Mutations in a minibinder against a Trichomonas vaginalis HNH nuclease domain-containing protein

Target sequence, possibly a single domain of the full protein: MQHRYFGEYQIEEGIFEEEEKHEEEEEEEEKHEEKEVWATLVADDGYEISQPYPYKIRNRETGKVLTPVLNNLGHLSLTLRNYGTISMGRLVGMQWVPNPGKKTKVRHIDGDKLNNRKENLEWF

Starting binder, 82 residues: QSAAEQERMMRRLRRLLAVFEEVDFALFNPGDDEEEAAELLRRFAAQPGGAATLEFLRRNRERVRRLYFAYKDGKFTFAMLQ

In silico complex, binder last:
Amino acid sequence: MQHRYFGEYQIEEGIFEEEEKHEEEEEEEEKHEEKEVWATLVADDGYEISQPYPYKIRNRETGKVLTPVLNNLGHLSLTLRNYGTISMGRLVGMQWVPNPGKKTKVRHIDGDKLNNRKENLEWF
Amino acid sequence: QSAAEQERMMRRLRRLLAVFEEVDFALFNPGDDEEEAAELLRRFAAQPGGAATLEFLRRNRERVRRLYFAYKDGKFTFAMLQ
Repeated sequence: MQHRYFGEYQIEEGIFEEEEKHEEEEEEEEKHEEKEVWATLVADDGYEISQPYPYKIRNRETGKVLTPVLNNLGHLSLTLRNYGTISMGRLVGMQWVPNPGKKTKVRHIDGDKLNNRKENLEWF
Repeated sequence: QSAAEQERMMRRLRRLLAVFEEVDFALFNPGDDEEEAAELLRRFAAQPGGAATLEFLRRNRERVRRLYFAYKDGKFTFAMLQ
């Protein structure tokens, strides 16, 4: 914070700093929004999945980000070119939820089918 | 193939792909909603031709999925039905 007692220049100094802070905030927001880490999707290697949450899914070749659709069973789902149709819960479960018991089903621990954080998913 | 035959094949294809889009999740990936998926599939199977269509999709999922994306991408050709 610059000196507050530079008379009129102190007032305009605050104005100038607001302009600089405004520009820096916009740059930081843009850089922050672009800082995502992508990995190959286990369910279908034609796609990639991002971290942190919310996890985005993109076509590996085109970079197009897919939009999950709410299905008739209350799940967010995607149709993938090799795998077929899959819920976000199963997709994330296959990706990051350990399954040593080789269970075949995924459920939402808090009961909210829209909360597909890996920590909210378990195999059963 | 005649234009009439091609039109008939296209109508059948579009119907099959619409059914695929509607039921693929319930057939193969219902997760913890197996009971609800079974009910959706029972209602579908009760329609004329429904049970046969579901059986066809069970047997031909991979082929139908490839046709689905070819159609959606504007890359469908009649050779793909052979």

The site on the target was built from strands and their connecting loops. Target His75, Thr79, Thr85, Ile86 and Ser87 lay in the strands, flanked by one loop carrying Asn72 and Leu73 and another running from Leu80 to Gly84. All structures and binding effects described here were predicted by computation, and none was measured.

In the starting binder, helix 1 laid Phe25 against target Leu73, His75, Thr85, Ile86 and Ser87, while its Asp24 hydrogen-bonded to target Thr85. The binder's following loop and helix 2 supplied Asp33 and Glu34, which formed salt bridges with target Lys113 and Lys105, respectively. Helix 3 covered the target's Thr79 to Tyr83 stretch.

1. F25L+N29E+D33Y+A37V made the modelled interaction weaker than that of the starting design. Besides shrinking binder Phe25, it replaced Asn29, which had hydrogen-bonded to target Tyr83 and the Thr85 backbone, and binder Asp33, the partner of target His75 and Lys113. Binder Ala37 had only grazed target Leu73. The variant could not be placed reliably on the target, and the loss could not be assigned to any one mutation. The starting design was kept.

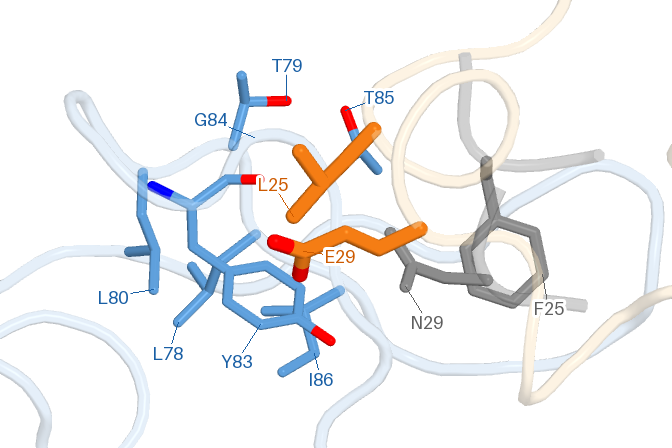
Close-up of binder mutations F25L+N29E with target Thr79, Tyr83, Thr85 and Ile86, showing old side chains in gray, new ones in orange and target residues in blue. Each close-up shows one of several predicted models, with close polar atoms joined by dashes; only those that persist from model to model count as bonds in the text.

2. With R14E, the modelled interaction became much stronger, and the variant took over as the best design so far. Neither arginine nor glutamate at this helix 1 position kept a lasting contact with the target. The binder shifted, bringing its Phe25 against target Ser77 and parting its Asn29 from target Tyr83. These changes did not readily explain so large a gain. One possibility is that glutamate steadied the helix by easing repulsion among binder Arg11, Arg15 and the original Arg14.

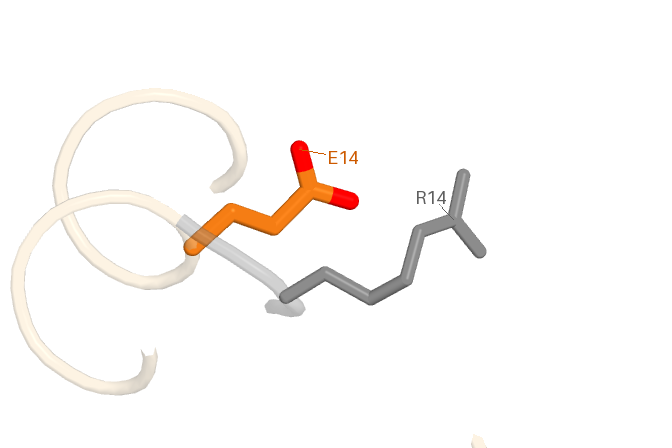
Close-up of binder mutation R14E, with no target residue near enough to be drawn.

3. E22M greatly weakened the modelled interaction and was not retained. Binder Glu22, in helix 1, had formed a hydrogen bond with target Asn72, and the methionine variant had no dependable placement. Methionine is a poor hydrogen-bond acceptor, so that polar link may have mattered in this version of the binder.

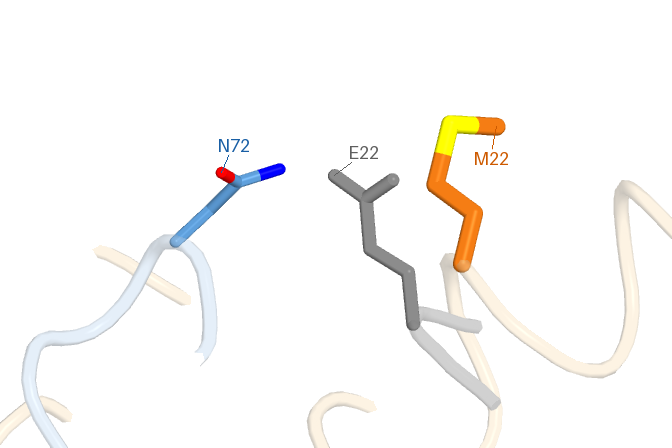
Close-up of binder mutation E22M with target Asn72.

4. F25L on its own left the modelled interaction much weaker, and phenylalanine stayed. The ring of binder Phe25 had spanned target Asn71, Leu73, His75, Ser77, Thr85, Ile86 and Ser87, whereas leucine reached only Thr85 and Ile86. The binder also moved, and its Arg65 no longer rested against target Arg81 and Asn82. In this setting, the smaller side chain apparently could not cover the surface that the flat ring had occupied.

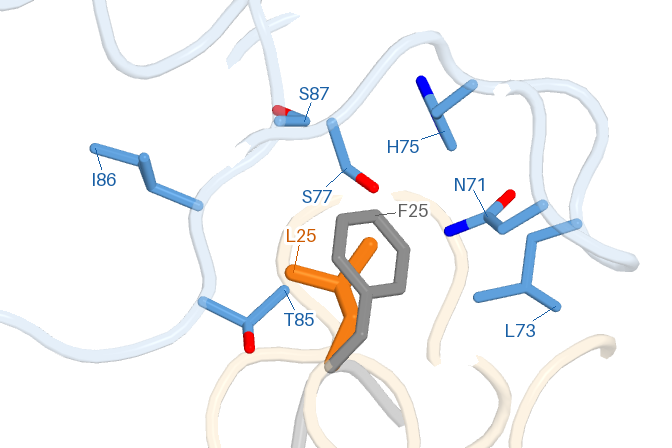
Close-up of binder mutation F25L with target Asn71, Leu73, His75, Ser77, Thr85, Ile86 and Ser87.

5. After A37S, the modelled interaction was essentially unchanged, and the mutation was not carried forward. Alanine and serine at this helix 2 position both made only marginal contact with target Leu73, which suggested that either small side chain fitted. Binder Tyr68 lost its contact with target Thr79 at no evident cost.

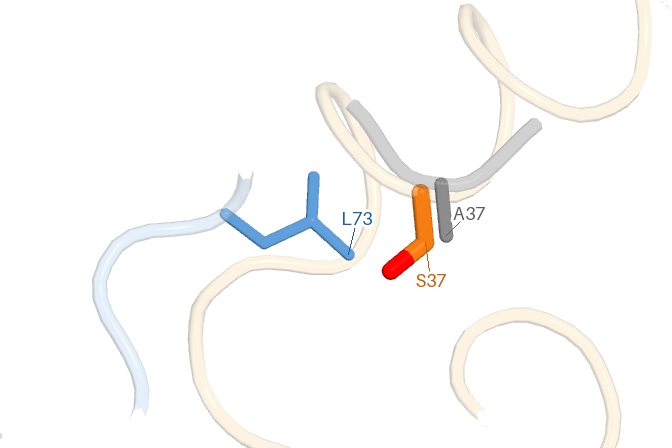
Close-up of binder mutation A37S with target Leu73.

6. F20E gave a weaker modelled interaction and was dropped. Both the old and the new side chain in helix 1 merely brushed target Thr79 and Thr85, so the contacts did not explain the result. Phenylalanine may have supported the binder's own hydrophobic packing, a role that a charged group fills poorly.

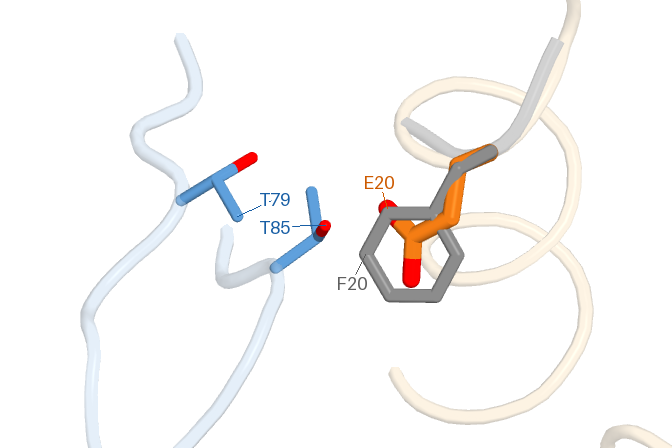
Close-up of binder mutation F20E with target Thr79 and Thr85.

7. G31A strengthened the modelled interaction and joined R14E in the best design so far. In the binder loop after helix 1, glycine had lightly touched target Lys105, Val106 and Phe124, and alanine added only a faint contact with target His75. The clearer changes came from a shift of the binder. Its Pro30 settled against target Lys105 and formed a main-chain hydrogen bond with the target Val106 backbone, while binder Glu22 packed against target Asn72. Alanine allows fewer backbone conformations than glycine and may have favored a loop shape suited to these contacts.

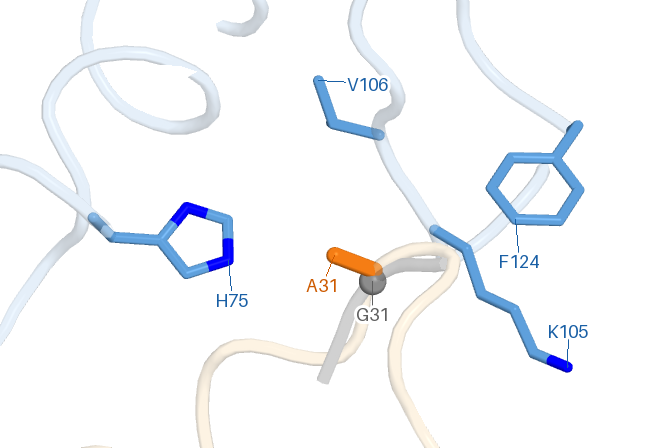
Close-up of binder mutation G31A with target His75, Lys105, Val106 and Phe124.

8. The combination R11A+E22M+F25L+R65E produced a stronger modelled interaction, and all four mutations entered the best design so far. Binder Met22 lay against target Asn71 and Asn72, and a hydrogen bond between backbones replaced the one Glu22 had made to Asn72. Binder Leu25 held target Leu73, His75, Thr85 and Ile86, but gave up Asn71, Ser77, Ser87 and a backbone hydrogen bond to Thr85. In helix 3, binder Arg65 had lain along target Arg81 to Gly84 and bonded to the Arg81 backbone, whereas Glu65 only skimmed target Gly84. Binder position 11 had no persistent contact before or after.

The binder shifted as well. Its Glu21 moved from target Thr79 and Thr85 to Val69, its Asp24 gained a hydrogen bond to target Thr79, and its Ala26 met target Leu73. E22M and F25L had each been very unfavorable alone, so their effects appeared to depend on each other, on the accompanying mutations or on G31A. No single mutation could be credited.

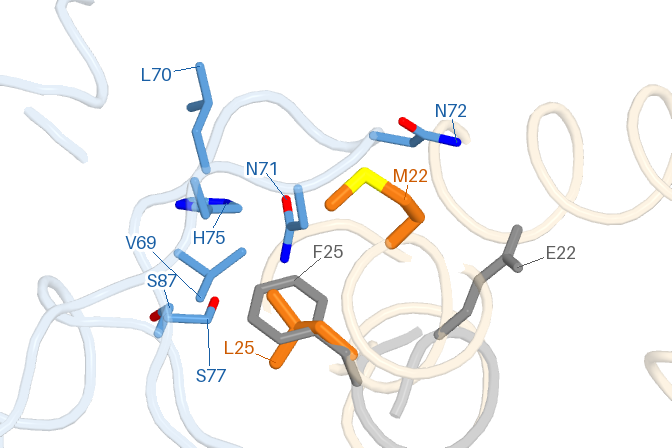
Close-up of binder mutations E22M+F25L with target Val69, Asn71, Asn72, His75, Ser77 and Ser87.

9. A31Y+A37I+L40M+F69K made the modelled interaction far weaker and was discarded. Binder Ala31 had sat at the fringe of target Arg90 and Lys105. In helix 2, binder Ala37 and Leu40 had contacted target Leu73, with Leu40 also reaching Asn72, and binder Phe69 had covered target Thr79, Leu80 and Arg81. No reliable complex was predicted. Crowding at the two alanine positions, or a lysine beside the like-charged target Arg81, could have contributed.

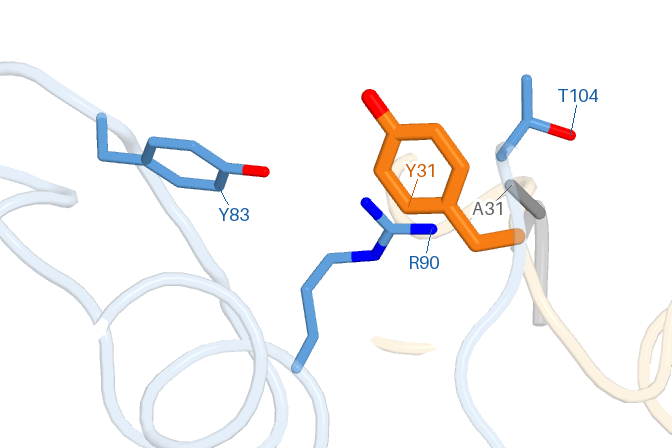
Close-up of binder mutation A31Y with target Tyr83, Arg90 and Thr104.

10. A79S made no appreciable difference to the modelled interaction, and alanine was kept. Although the binder shifted, this loop position had no sustained target contact with either side chain, so the added hydroxyl presumably had no partner there.

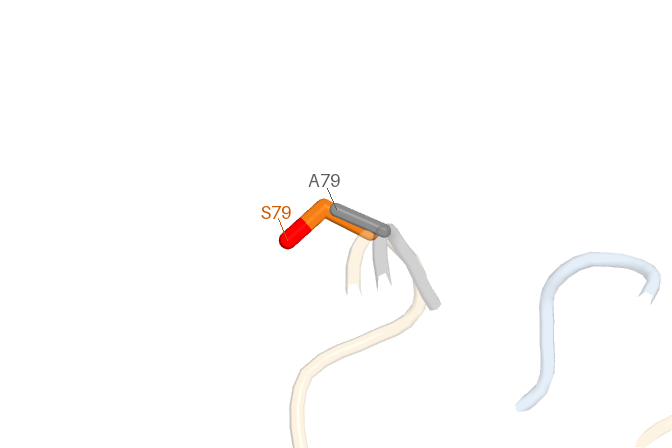
Close-up of binder mutation A79S, with no target residue near enough to be drawn.

11. With M22R+A31I+D32V+Y68N, the modelled interaction weakened sharply, leaving the best design so far in place. Binder Asp32 had formed a salt bridge with target Arg90 and a hydrogen bond to the target Val106 backbone, neither of which a valine side chain can make. The set also removed binder Met22 from target Asn71 and Asn72, took the binder's Tyr68 ring from target Thr79, and enlarged binder Ala31. The variant's position on the target was uncertain, and these effects could not be separated.

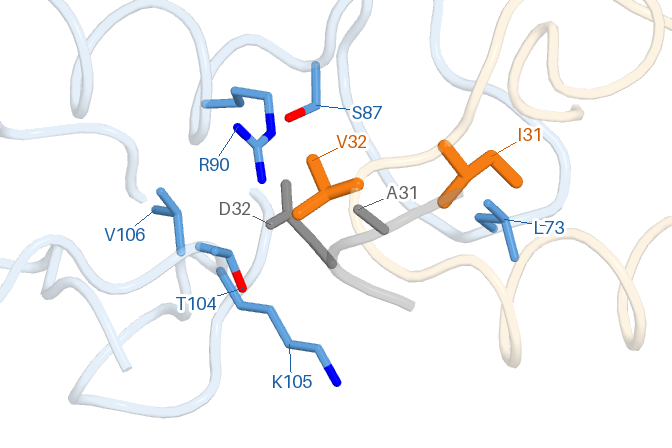
Close-up of binder mutations A31I+D32V with target Arg90, Thr104, Lys105 and Val106.

12. F20A+E21F+D24N+R61K resulted in a much weaker modelled interaction and was not adopted. Binder Phe20 had rested on target Thr79 and binder Glu21 on target Val69, while binder Asp24 had hydrogen-bonded to target Thr79 and Thr85. Binder Arg61 had scarcely reached target Gly84. The prediction gave no trustworthy arrangement for the variant. Disruption of the helix 1 face was a plausible cause, since alanine offers less surface than phenylalanine and an amide accepts hydrogen bonds less strongly than a carboxylate, but no mutation was isolated.

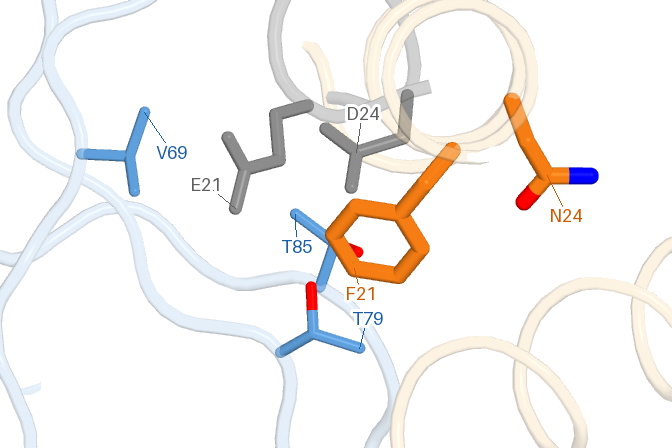
Close-up of binder mutations E21F+D24N with target Val69, Thr79 and Thr85.

13. N29Q weakened the modelled interaction greatly, and asparagine was retained. From the loop after helix 1, binder Asn29 had hydrogen-bonded to the backbone of target Thr85. Glutamine carries the same amide on a chain longer by one methylene, yet the variant could not be positioned with confidence. The bond probably depended on reach, because a strand backbone has little freedom to adjust.

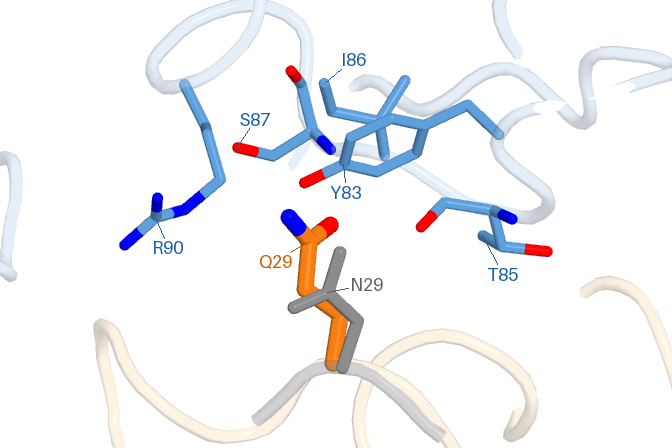
Close-up of binder mutation N29Q with target Tyr83, Thr85, Ile86, Ser87 and Arg90.

14. When Y68N was made alone, the modelled interaction became far weaker, and tyrosine stayed. Binder Tyr68 had leaned on target Thr79 from helix 3, and the asparagine variant had no well-defined binding mode. The same contact had disappeared harmlessly from an earlier design in trial 5, so the ring may also have mattered for packing within the binder.

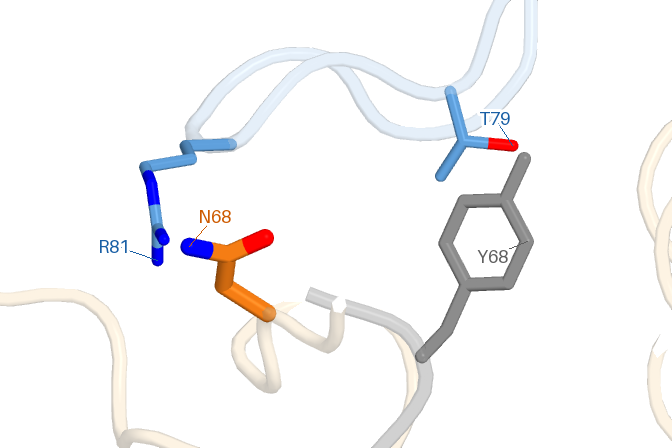
Close-up of binder mutation Y68N with target Thr79 and Arg81.

15. F20H+L25N+Y68K+F69D left a far weaker modelled interaction and was set aside. Binder Phe20, Tyr68 and Phe69 had gathered around target Thr79, and binder Leu25 had covered target Leu73, His75, Thr85 and Ile86. No credible placement emerged for the variant. Polar and charged groups are costly to remove from water, which likely made them poor substitutes in these patches, although their individual shares were unknown.

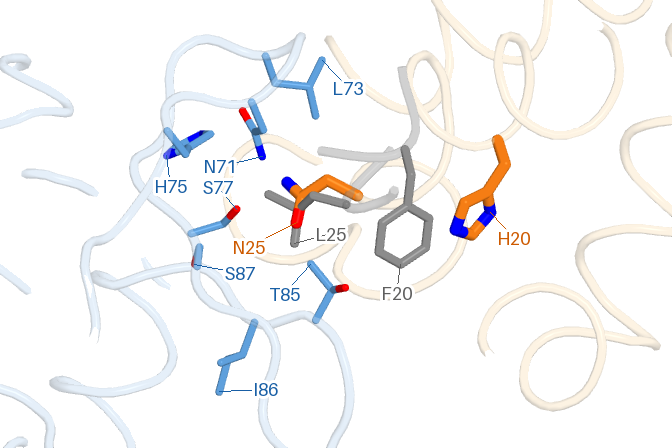
Close-up of binder mutations F20H+L25N with target Leu73, His75, Thr85 and Ile86.

16. L40R made the modelled interaction much weaker and was not kept. Binder Leu40, in helix 2, had nestled against target Asn72 and Leu73, whereas the arginine variant could not be placed reliably. A long, charged side chain was probably ill suited to the nonpolar surface of target Leu73.

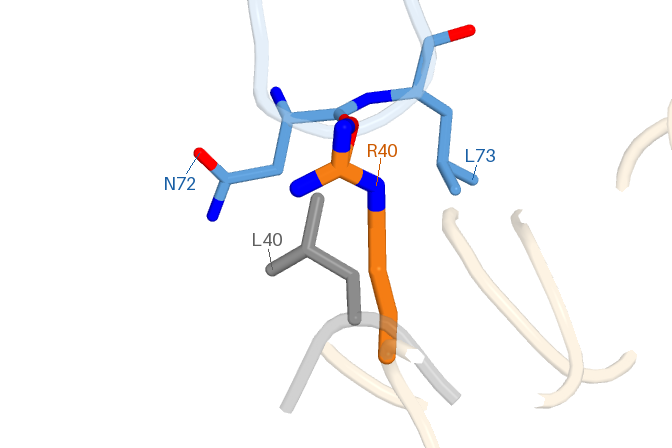
Close-up of binder mutation L40R with target Asn72 and Leu73.

The best design overall came from trial 8 and carried R11A+R14E+E22M+F25L+G31A+R65E. Its modelled interaction was much stronger than that of the starting design, and its interface was predicted with confidence.

Final binder: QSAAEQERMMARLERLLAVFEMVDLALFNPADDEEEAAELLRRFAAQPGGAATLEFLRRNRERVERLYFAYKDGKFTFAMLQ

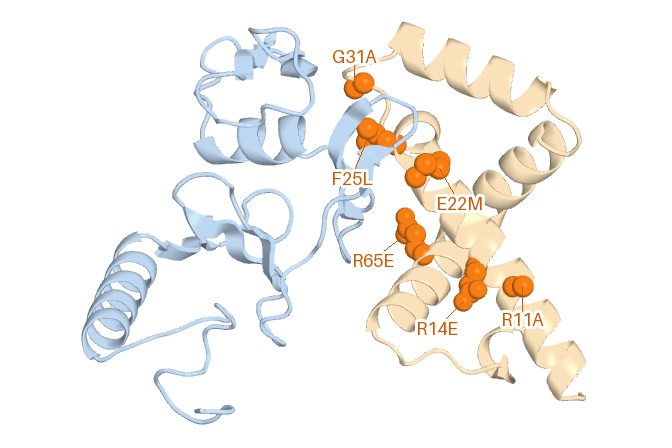
The whole final complex, with the target in pale blue, the binder in pale orange and the side chains that differ from the start as orange spheres.

The predictions favored a binder that covered two patches of this target with largely nonpolar side chains. Aromatic residues at binder positions 20, 68 and 69 surrounded target Thr79. Binder Leu25, Ala26, Ala37 and Leu40 clustered on target Leu73, with binder Met22 alongside on target Asn71 and Asn72. Methionine at 22 and leucine at 25 were favored only within the combination of trial 8, and glutamate and phenylalanine had been preferred when each was changed singly.

Around these patches, the favored design used short polar side chains: binder Asp24 for target Thr79 and Thr85, binder Asn29 for the target Thr85 backbone, and binder Asp33 for target His75. Acidic binder residues 32, 34 and 36 paired with target Arg90, Lys105 and Lys113, respectively, and binder Asp73 with target Lys64 and Arg81, though none of these salt bridges was tested alone. Glutamate at binder position 14 and alanine at 31 were favored despite little or no direct contact. The predictions argued against lengthening binder Asn29 to glutamine, placing glutamate at 20 or arginine at 40, and exchanging the ring at 68 for a small polar side chain.